Q: How does an antibody grip a mostly helical surface where acidic and basic side chains lie among small hydrophobic patches? The target is a bacterial addiction module antidote protein of the HigA family.

Target: MTMRMLNPPHPGDFIRTEIIDAHGLTVTAAAQTLGVSRPALSSLLNGKASLSGDMALRLEKAFGVDMETLMRMQSSYDIAQARQRERTIRVRRYQPAPVRA

Starting antibody Fv: VH: EVQLLESGGGLVQPGGSLRLSCAASGFTISESFMSWVRQAPGKGLEWVSSISALTGSTYYADSVKGRFTISRDNSKNTLYLQMNSLRAEDTAVYYCARLLPSFFPTESGQAVWGQGTTVTVSS VL: QAVLTQPASLSASPGASASLTCTLRSGFNVGNSIIYWYQQKPGSPPQYLLRYASDSDKQQGSGVPSRFSGSKDASANAGILLISGLQSEDEADYYCMIMNNKRGVFGGGTKLTVL

Backbone model:
Amino acid sequence: MTMRMLNPPHPGDFIRTEIIDAHGLTVTAAAQTLGVSRPALSSLLNGKASLSGDMALRLEKAFGVDMETLMRMQSSYDIAQARQRERTIRVRRYQPAPVRA
Amino acid sequence: EVQLLESGGGLVQPGGSLRLSCAASGFTISESFMSWVRQAPGKGLEWVSSISALTGSTYYADSVKGRFTISRDNSKNTLYLQMNSLRAEDTAVYYCARLLPSFFPTESGQAVWGQGTTVTVSS
Amino acid sequence: QAVLTQPASLSASPGASASLTCTLRSGFNVGNSIIYWYQQKPGSPPQYLLRYASDSDKQQGSGVPSRFSGSKDASANAGILLISGLQSEDEADYYCMIMNNKRGVFGGGTKLTVL
């Protein structure tokens, strides 16, 4: 089990706080607004699922938050998580065969 | 660690102006819903103003709309409250706050309040 | 006309439980609300305790003892903060808050005395 550092935070955490909680919406009400099932939204908000382009577009249409910004948050999170695993991923630099003279 | 430190309070006459500052450390202020909350002597908490993460949309209590302006300087990681046309009823301790915690337990995502800065509007 | 109404004071004995209510005005439905709770001790800023929307949508503040919990009483249209096993350090002012369309709304606060 890998200890996970949340810097940057998962985009679901931001969406829950800035968009859903700040509007005063429960998860159930937000799911209805976004036209998705509550389990699907809950998985995103709890960090169990990644932000998809479809969900980012729904958030933009419903709440006016730029979908490109949201997708960049997902990318930043993914990069940070991969860097946490850097030492356990063992891949050598590709070295092409020397040209013989 | 997450900290908020307000400054800029003081004594001012009615009709005067003051600018409050709130220096944030341990998190990025532009990525948080940030608020000013005030507390008059012996009274409860009153929400004053908020600024949205990223978009920077601003929201004000009716009692201060048109007189107060919330803003932030992302390069200094600092929140501001410009208070104009001050009245006696604006006398309070002003808190800078991240009212809404992140859902995951992280040090950088906790709801946090500053120590407060005192504004006294008196002749 | 206040959106959130809290009793001004409440007293309870050490070791007992205190139930602090936050009643929403007609026109608001506690079932559709997220209730935030903050504690304030004399001379100090408020501190976040917890938020409660439902048993499946709640969050405890970091370092906040499990004896603090949230719930709702739908028949009273109220959020509830329950503090069990009361200790002297729980003597404080307690505020509820809701967000309404990016605008915060605080209750008037309850002063809890532990005697």

A: It has to pair with those charges while covering the nonpolar surface between them. All structures and outcomes here are computed, not measured. HC and LC mark the antibody's heavy and light chains, each numbered sequentially.

Q: What happens with HC F33K, A53R and L54Y together?

A: Predicted binding is much weaker. Originally, HC F33 rests against target A22, while HC A53 and L54 cover target F14. Adding charge and bulk may spoil this hydrophobic fit, but the variant cannot be placed reliably, and no single edit can be blamed.

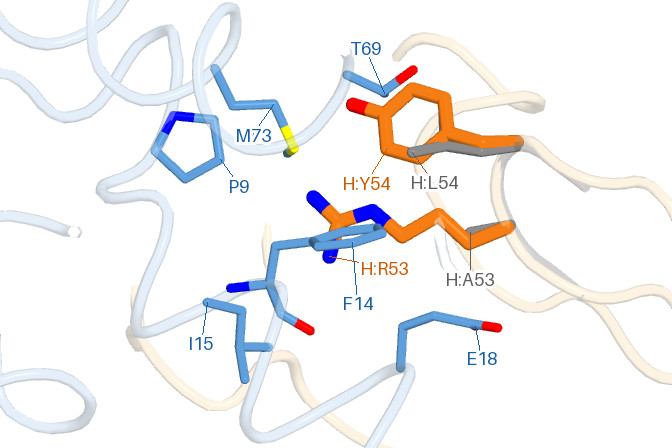
HC L54Y and A53R are laid onto the earlier pose, with old side chains gray, new ones orange, and target residues including F14 and E18 blue. Only one of the repeated predictions is pictured each time, with dashes for its possible hydrogen bonds; the description keeps to bonds found in a majority of the models.

Q: And LC D57T?

A: It is predicted to destabilize the complex greatly. LC D57 forms a salt bridge with target R16 and a hydrogen bond to the backbone of target V27. Neutral threonine cannot replace that bridge, a likely cause, although its own pose is uncertain.

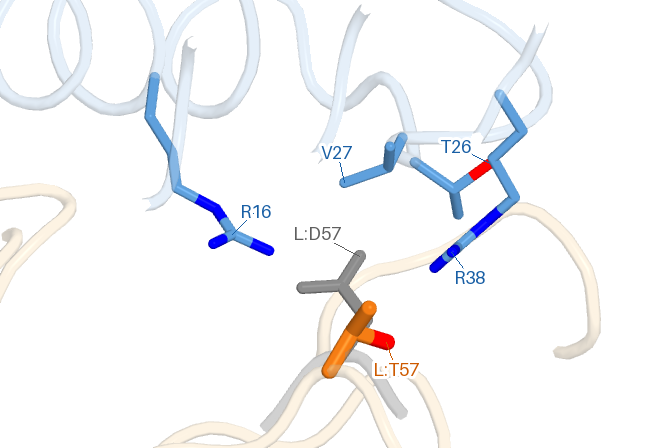
LC D57T is overlaid on the earlier pose near target R16, V27 and R38.

Q: What about HC P101T and F103Y, in CDR-H3?

A: Predicted binding is about the same, so the start remains the working design. The backbone hydrogen bond from HC 101 moves from target T17 to R16. The tyrosine keeps phenylalanine's contacts with target D13 and R16 and also reaches L45 and N46, for no net benefit.

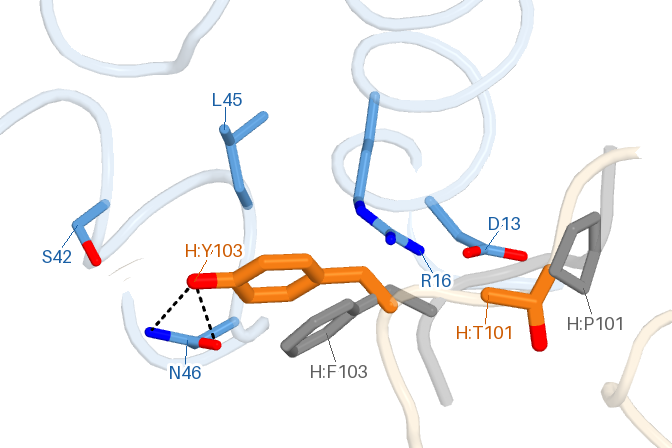
HC F103Y and P101T appear with target D13, R16, L45 and N46.

Q: How do HC P101G and S102G fare with LC K102F?

A: The modelled interaction hardly changes, and the design is set aside. The glycines give up hydrogen bonds to target T17 and D13, and LC 102 loses its salt bridge to target E18. HC F103 moves from target R16 to F14 and M73, which may compensate.

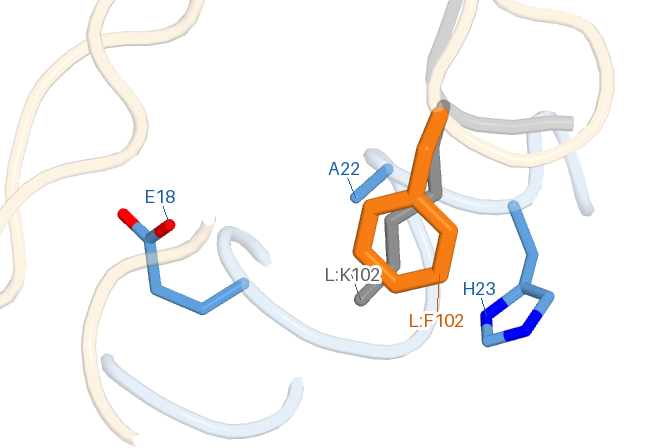
LC K102F is shown beside target E18, A22 and H23.

Q: What does LC M99L do?

A: Predicted binding stays level, so methionine remains. Either hydrophobic side chain lies against target A22. Nearby, LC N101 loses its backbone hydrogen bond to target H23 without an evident net cost.

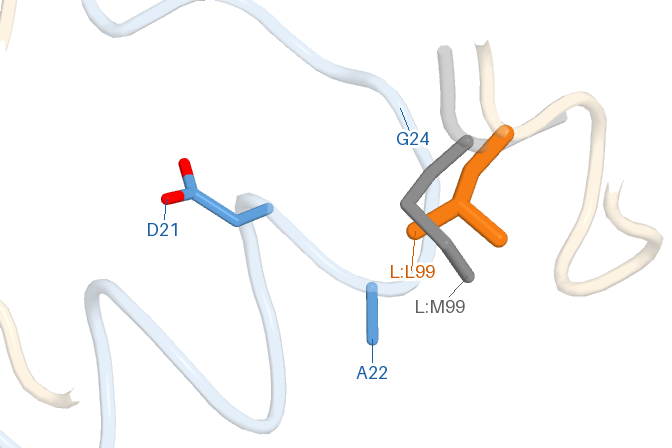
LC M99L is drawn with target D21, A22 and G24.

Q: And HC S102G with LC G104A?

A: The modelled interaction gets stronger, and this becomes the working design. The contacts do not explain why: glycine drops serine's hydrogen bond to target D13, LC I34 leaves target L25, and LC 104 has no lasting target contact either way. Both edits may act through loop shape.

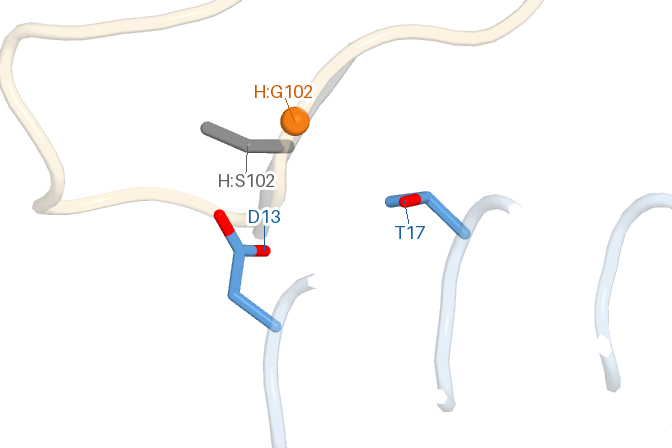
HC S102G appears near target D13 and T17.

Q: What comes of HC T55A and F103E?

A: They are predicted to impair binding severely. HC 55 loses its packing against target V65. The glutamate gains a salt bridge to target R16, but the ring's packing there and the backbone hydrogen bond to target D13 disappear. Pairing charges apparently cannot repay these losses.

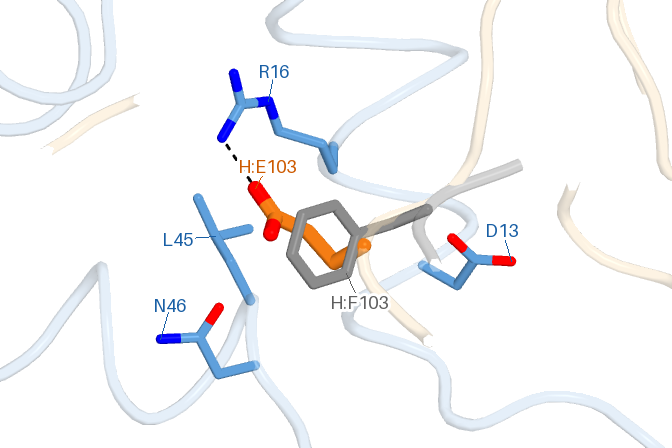
HC F103E is shown with target D13, R16, L45 and N46.

Q: What about LC K102F by itself?

A: Predicted binding is stronger, and the edit is kept. In the working design, the lysine already lacks its salt bridge to target E18. Both residues touch target A22 and H23 and make the same backbone hydrogen bond to A22, so a ring probably suits this patch better than an unpaired charge.

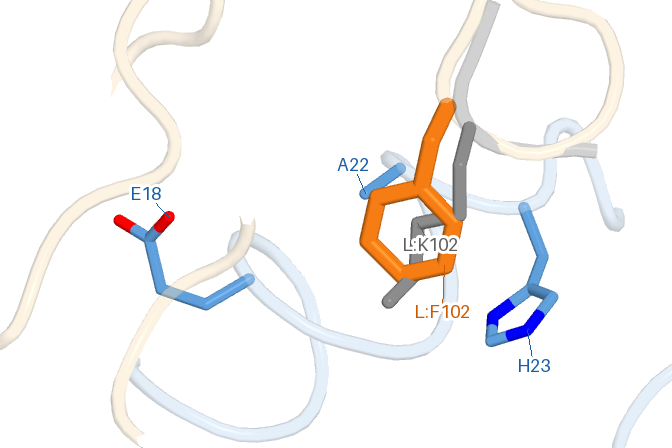
LC K102F is drawn alongside target E18, A22 and H23.

Q: How about HC E31T and F33A with LC Y36W?

A: This trio is predicted to stabilize the complex and joins the working design. HC E31T removes a negative charge near target E18, perhaps easing repulsion. HC 33 stops covering target A22 but retains a backbone hydrogen bond to E18. LC 36 trades a hydrogen bond to target D21 for packing against it. The credit cannot be divided among them.

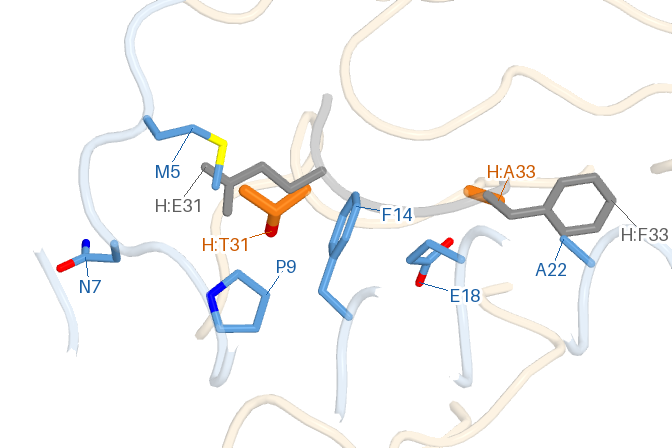
HC E31T and F33A appear with target F14, E18 and A22.

Q: And HC G26N?

A: It leaves predicted binding essentially unchanged and is not kept. Neither residue makes sustained contact with the target.

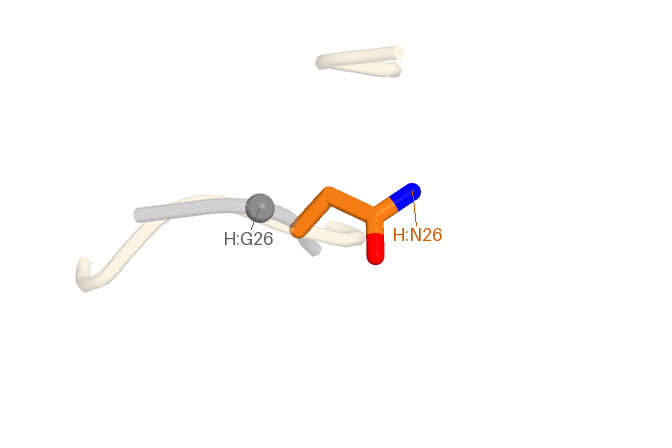
HC G26N is shown with no target residue near enough to draw.

Q: What follows from HC T31R and F104Y with LC I34V?

A: The modelled interaction gets far weaker. HC 104 leaves target H10, D13, N46 and G47 for P9, while the arginine only grazes target M5. The smaller LC valine gains a backbone hydrogen bond to target G24 but loses D21 and L25. The whole pose shifts, obscuring each edit's share.

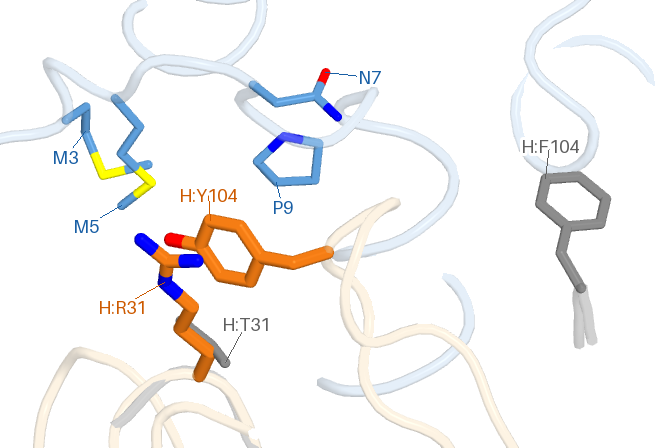
HC F104Y and T31R appear near target M5 and P9, with the old binder laid onto the new pose.

Q: What if HC F103Y accompanies LC M99L and F102L?

A: Predicted binding is weaker, although all three positions keep their contacts. The first two edits appear in earlier neutral designs, so suspicion falls on LC F102L: leucine may cover target A22 and H23 less well than a flat ring. That edit is not isolated, however.

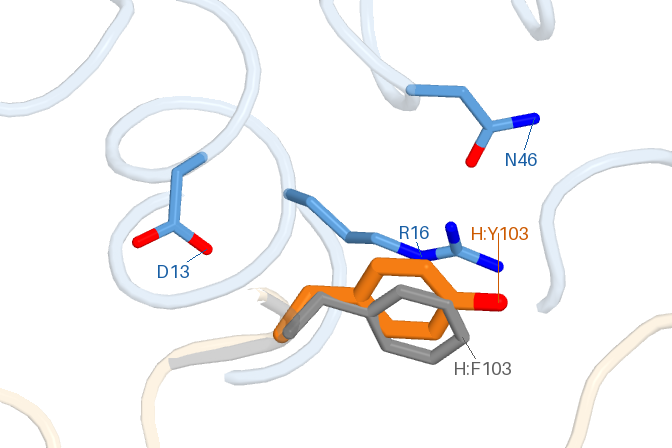
HC F103Y is drawn with target D13, R16 and N46.

Q: And HC L54F with F104R?

A: The pair is predicted to destabilize the complex. HC 54 keeps target F14 and adds M73, but the arginine abandons the patch that HC F104 covers and hydrogen-bonds to the backbone of target N7. The pose shifts again, suggesting that HC F104 helps anchor it.

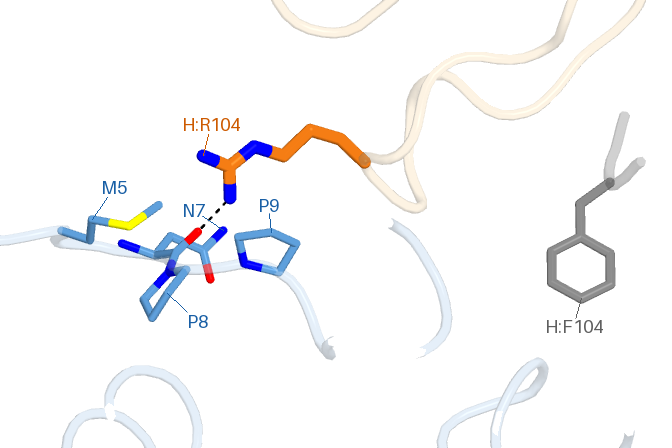
HC F104R is shown near target N7 and P9, with the old binder superimposed on the new pose.

Q: What do HC F104G and LC D57G do?

A: They are predicted to impair binding. Without its ring, HC 104 merely brushes target D13, and LC 57 loses its hold on target R16 and V27. Either loss could be responsible.

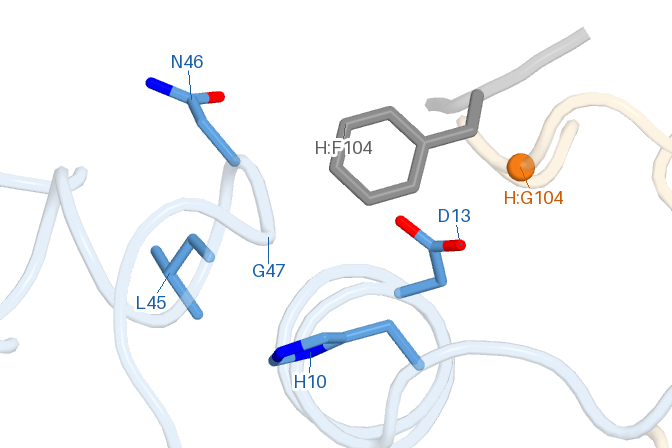
HC F104G appears with target H10, D13, N46 and G47.

Q: How does HC T31E fare with LC S33Y and W36Y?

A: The modelled interaction gets weaker. LC Y33 gains packing on target G24, but LC Y36 scarcely reaches target D21, and HC E31 finds no steady partner. CDR-H3 also loses contacts with target H10, T17 and G47. Two edits undo earlier changes, hinting that HC T31, LC W36 or both matter.

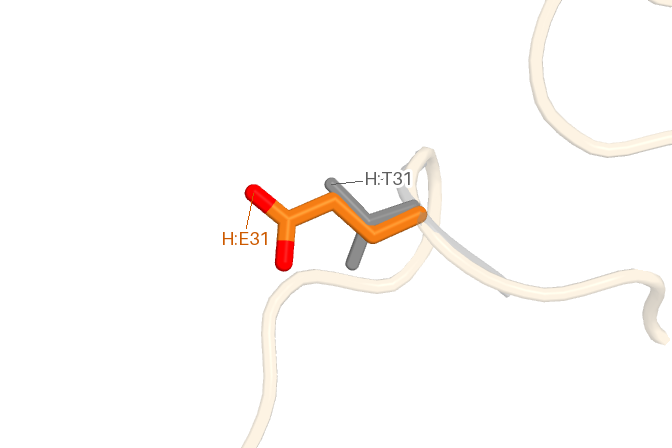
HC T31E is shown with the old binder laid onto the new pose and no target residue within drawing range.

Q: Which design is best overall?

A: The working design carrying HC E31T, F33A and S102G with LC Y36W, K102F and G104A. Its predicted binding is far stronger than the start's, and its interface is modelled with confidence.

Sequence: VH: EVQLLESGGGLVQPGGSLRLSCAASGFTISTSAMSWVRQAPGKGLEWVSSISALTGSTYYADSVKGRFTISRDNSKNTLYLQMNSLRAEDTAVYYCARLLPGFFPTESGQAVWGQGTTVTVSS VL: QAVLTQPASLSASPGASASLTCTLRSGFNVGNSIIWWYQQKPGSPPQYLLRYASDSDKQQGSGVPSRFSGSKDASANAGILLISGLQSEDEADYYCMIMNNFRAVFGGGTKLTVL

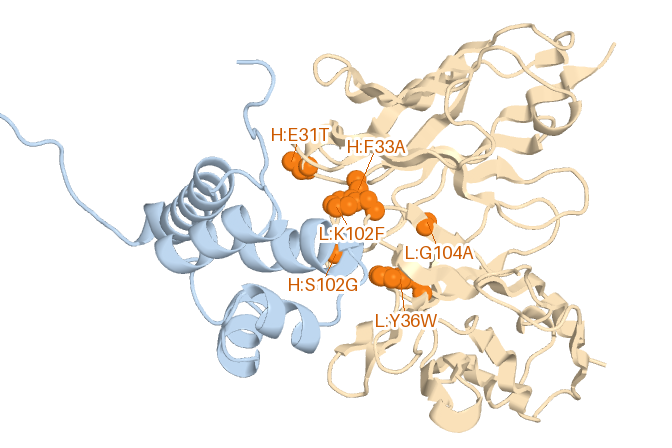
The final complex shows the target in pale blue, the binder in pale orange and the changed side chains as orange spheres.

Q: What does this target want from a binder?

A: The predictions favor aromatic rings at three sites: HC F104 on the patch around target N46, phenylalanine or perhaps tyrosine at HC 103 against target R16, and LC F102 over target A22 and H23. Charge pairing comes from LC D57 with target R16 and LC R51 with target D21, while nonpolar HC A53 and L54 cover target F14. Small residues at HC 31, 33 and 102, along with LC W36 and A104, are favored in the combinations tried.

The predictions argue against removing the LC D57 carboxylate. From grouped edits, they also discourage replacing HC F104, putting an acid at HC 103, or crowding the surface around target F14 and A22 with long, positive side chains.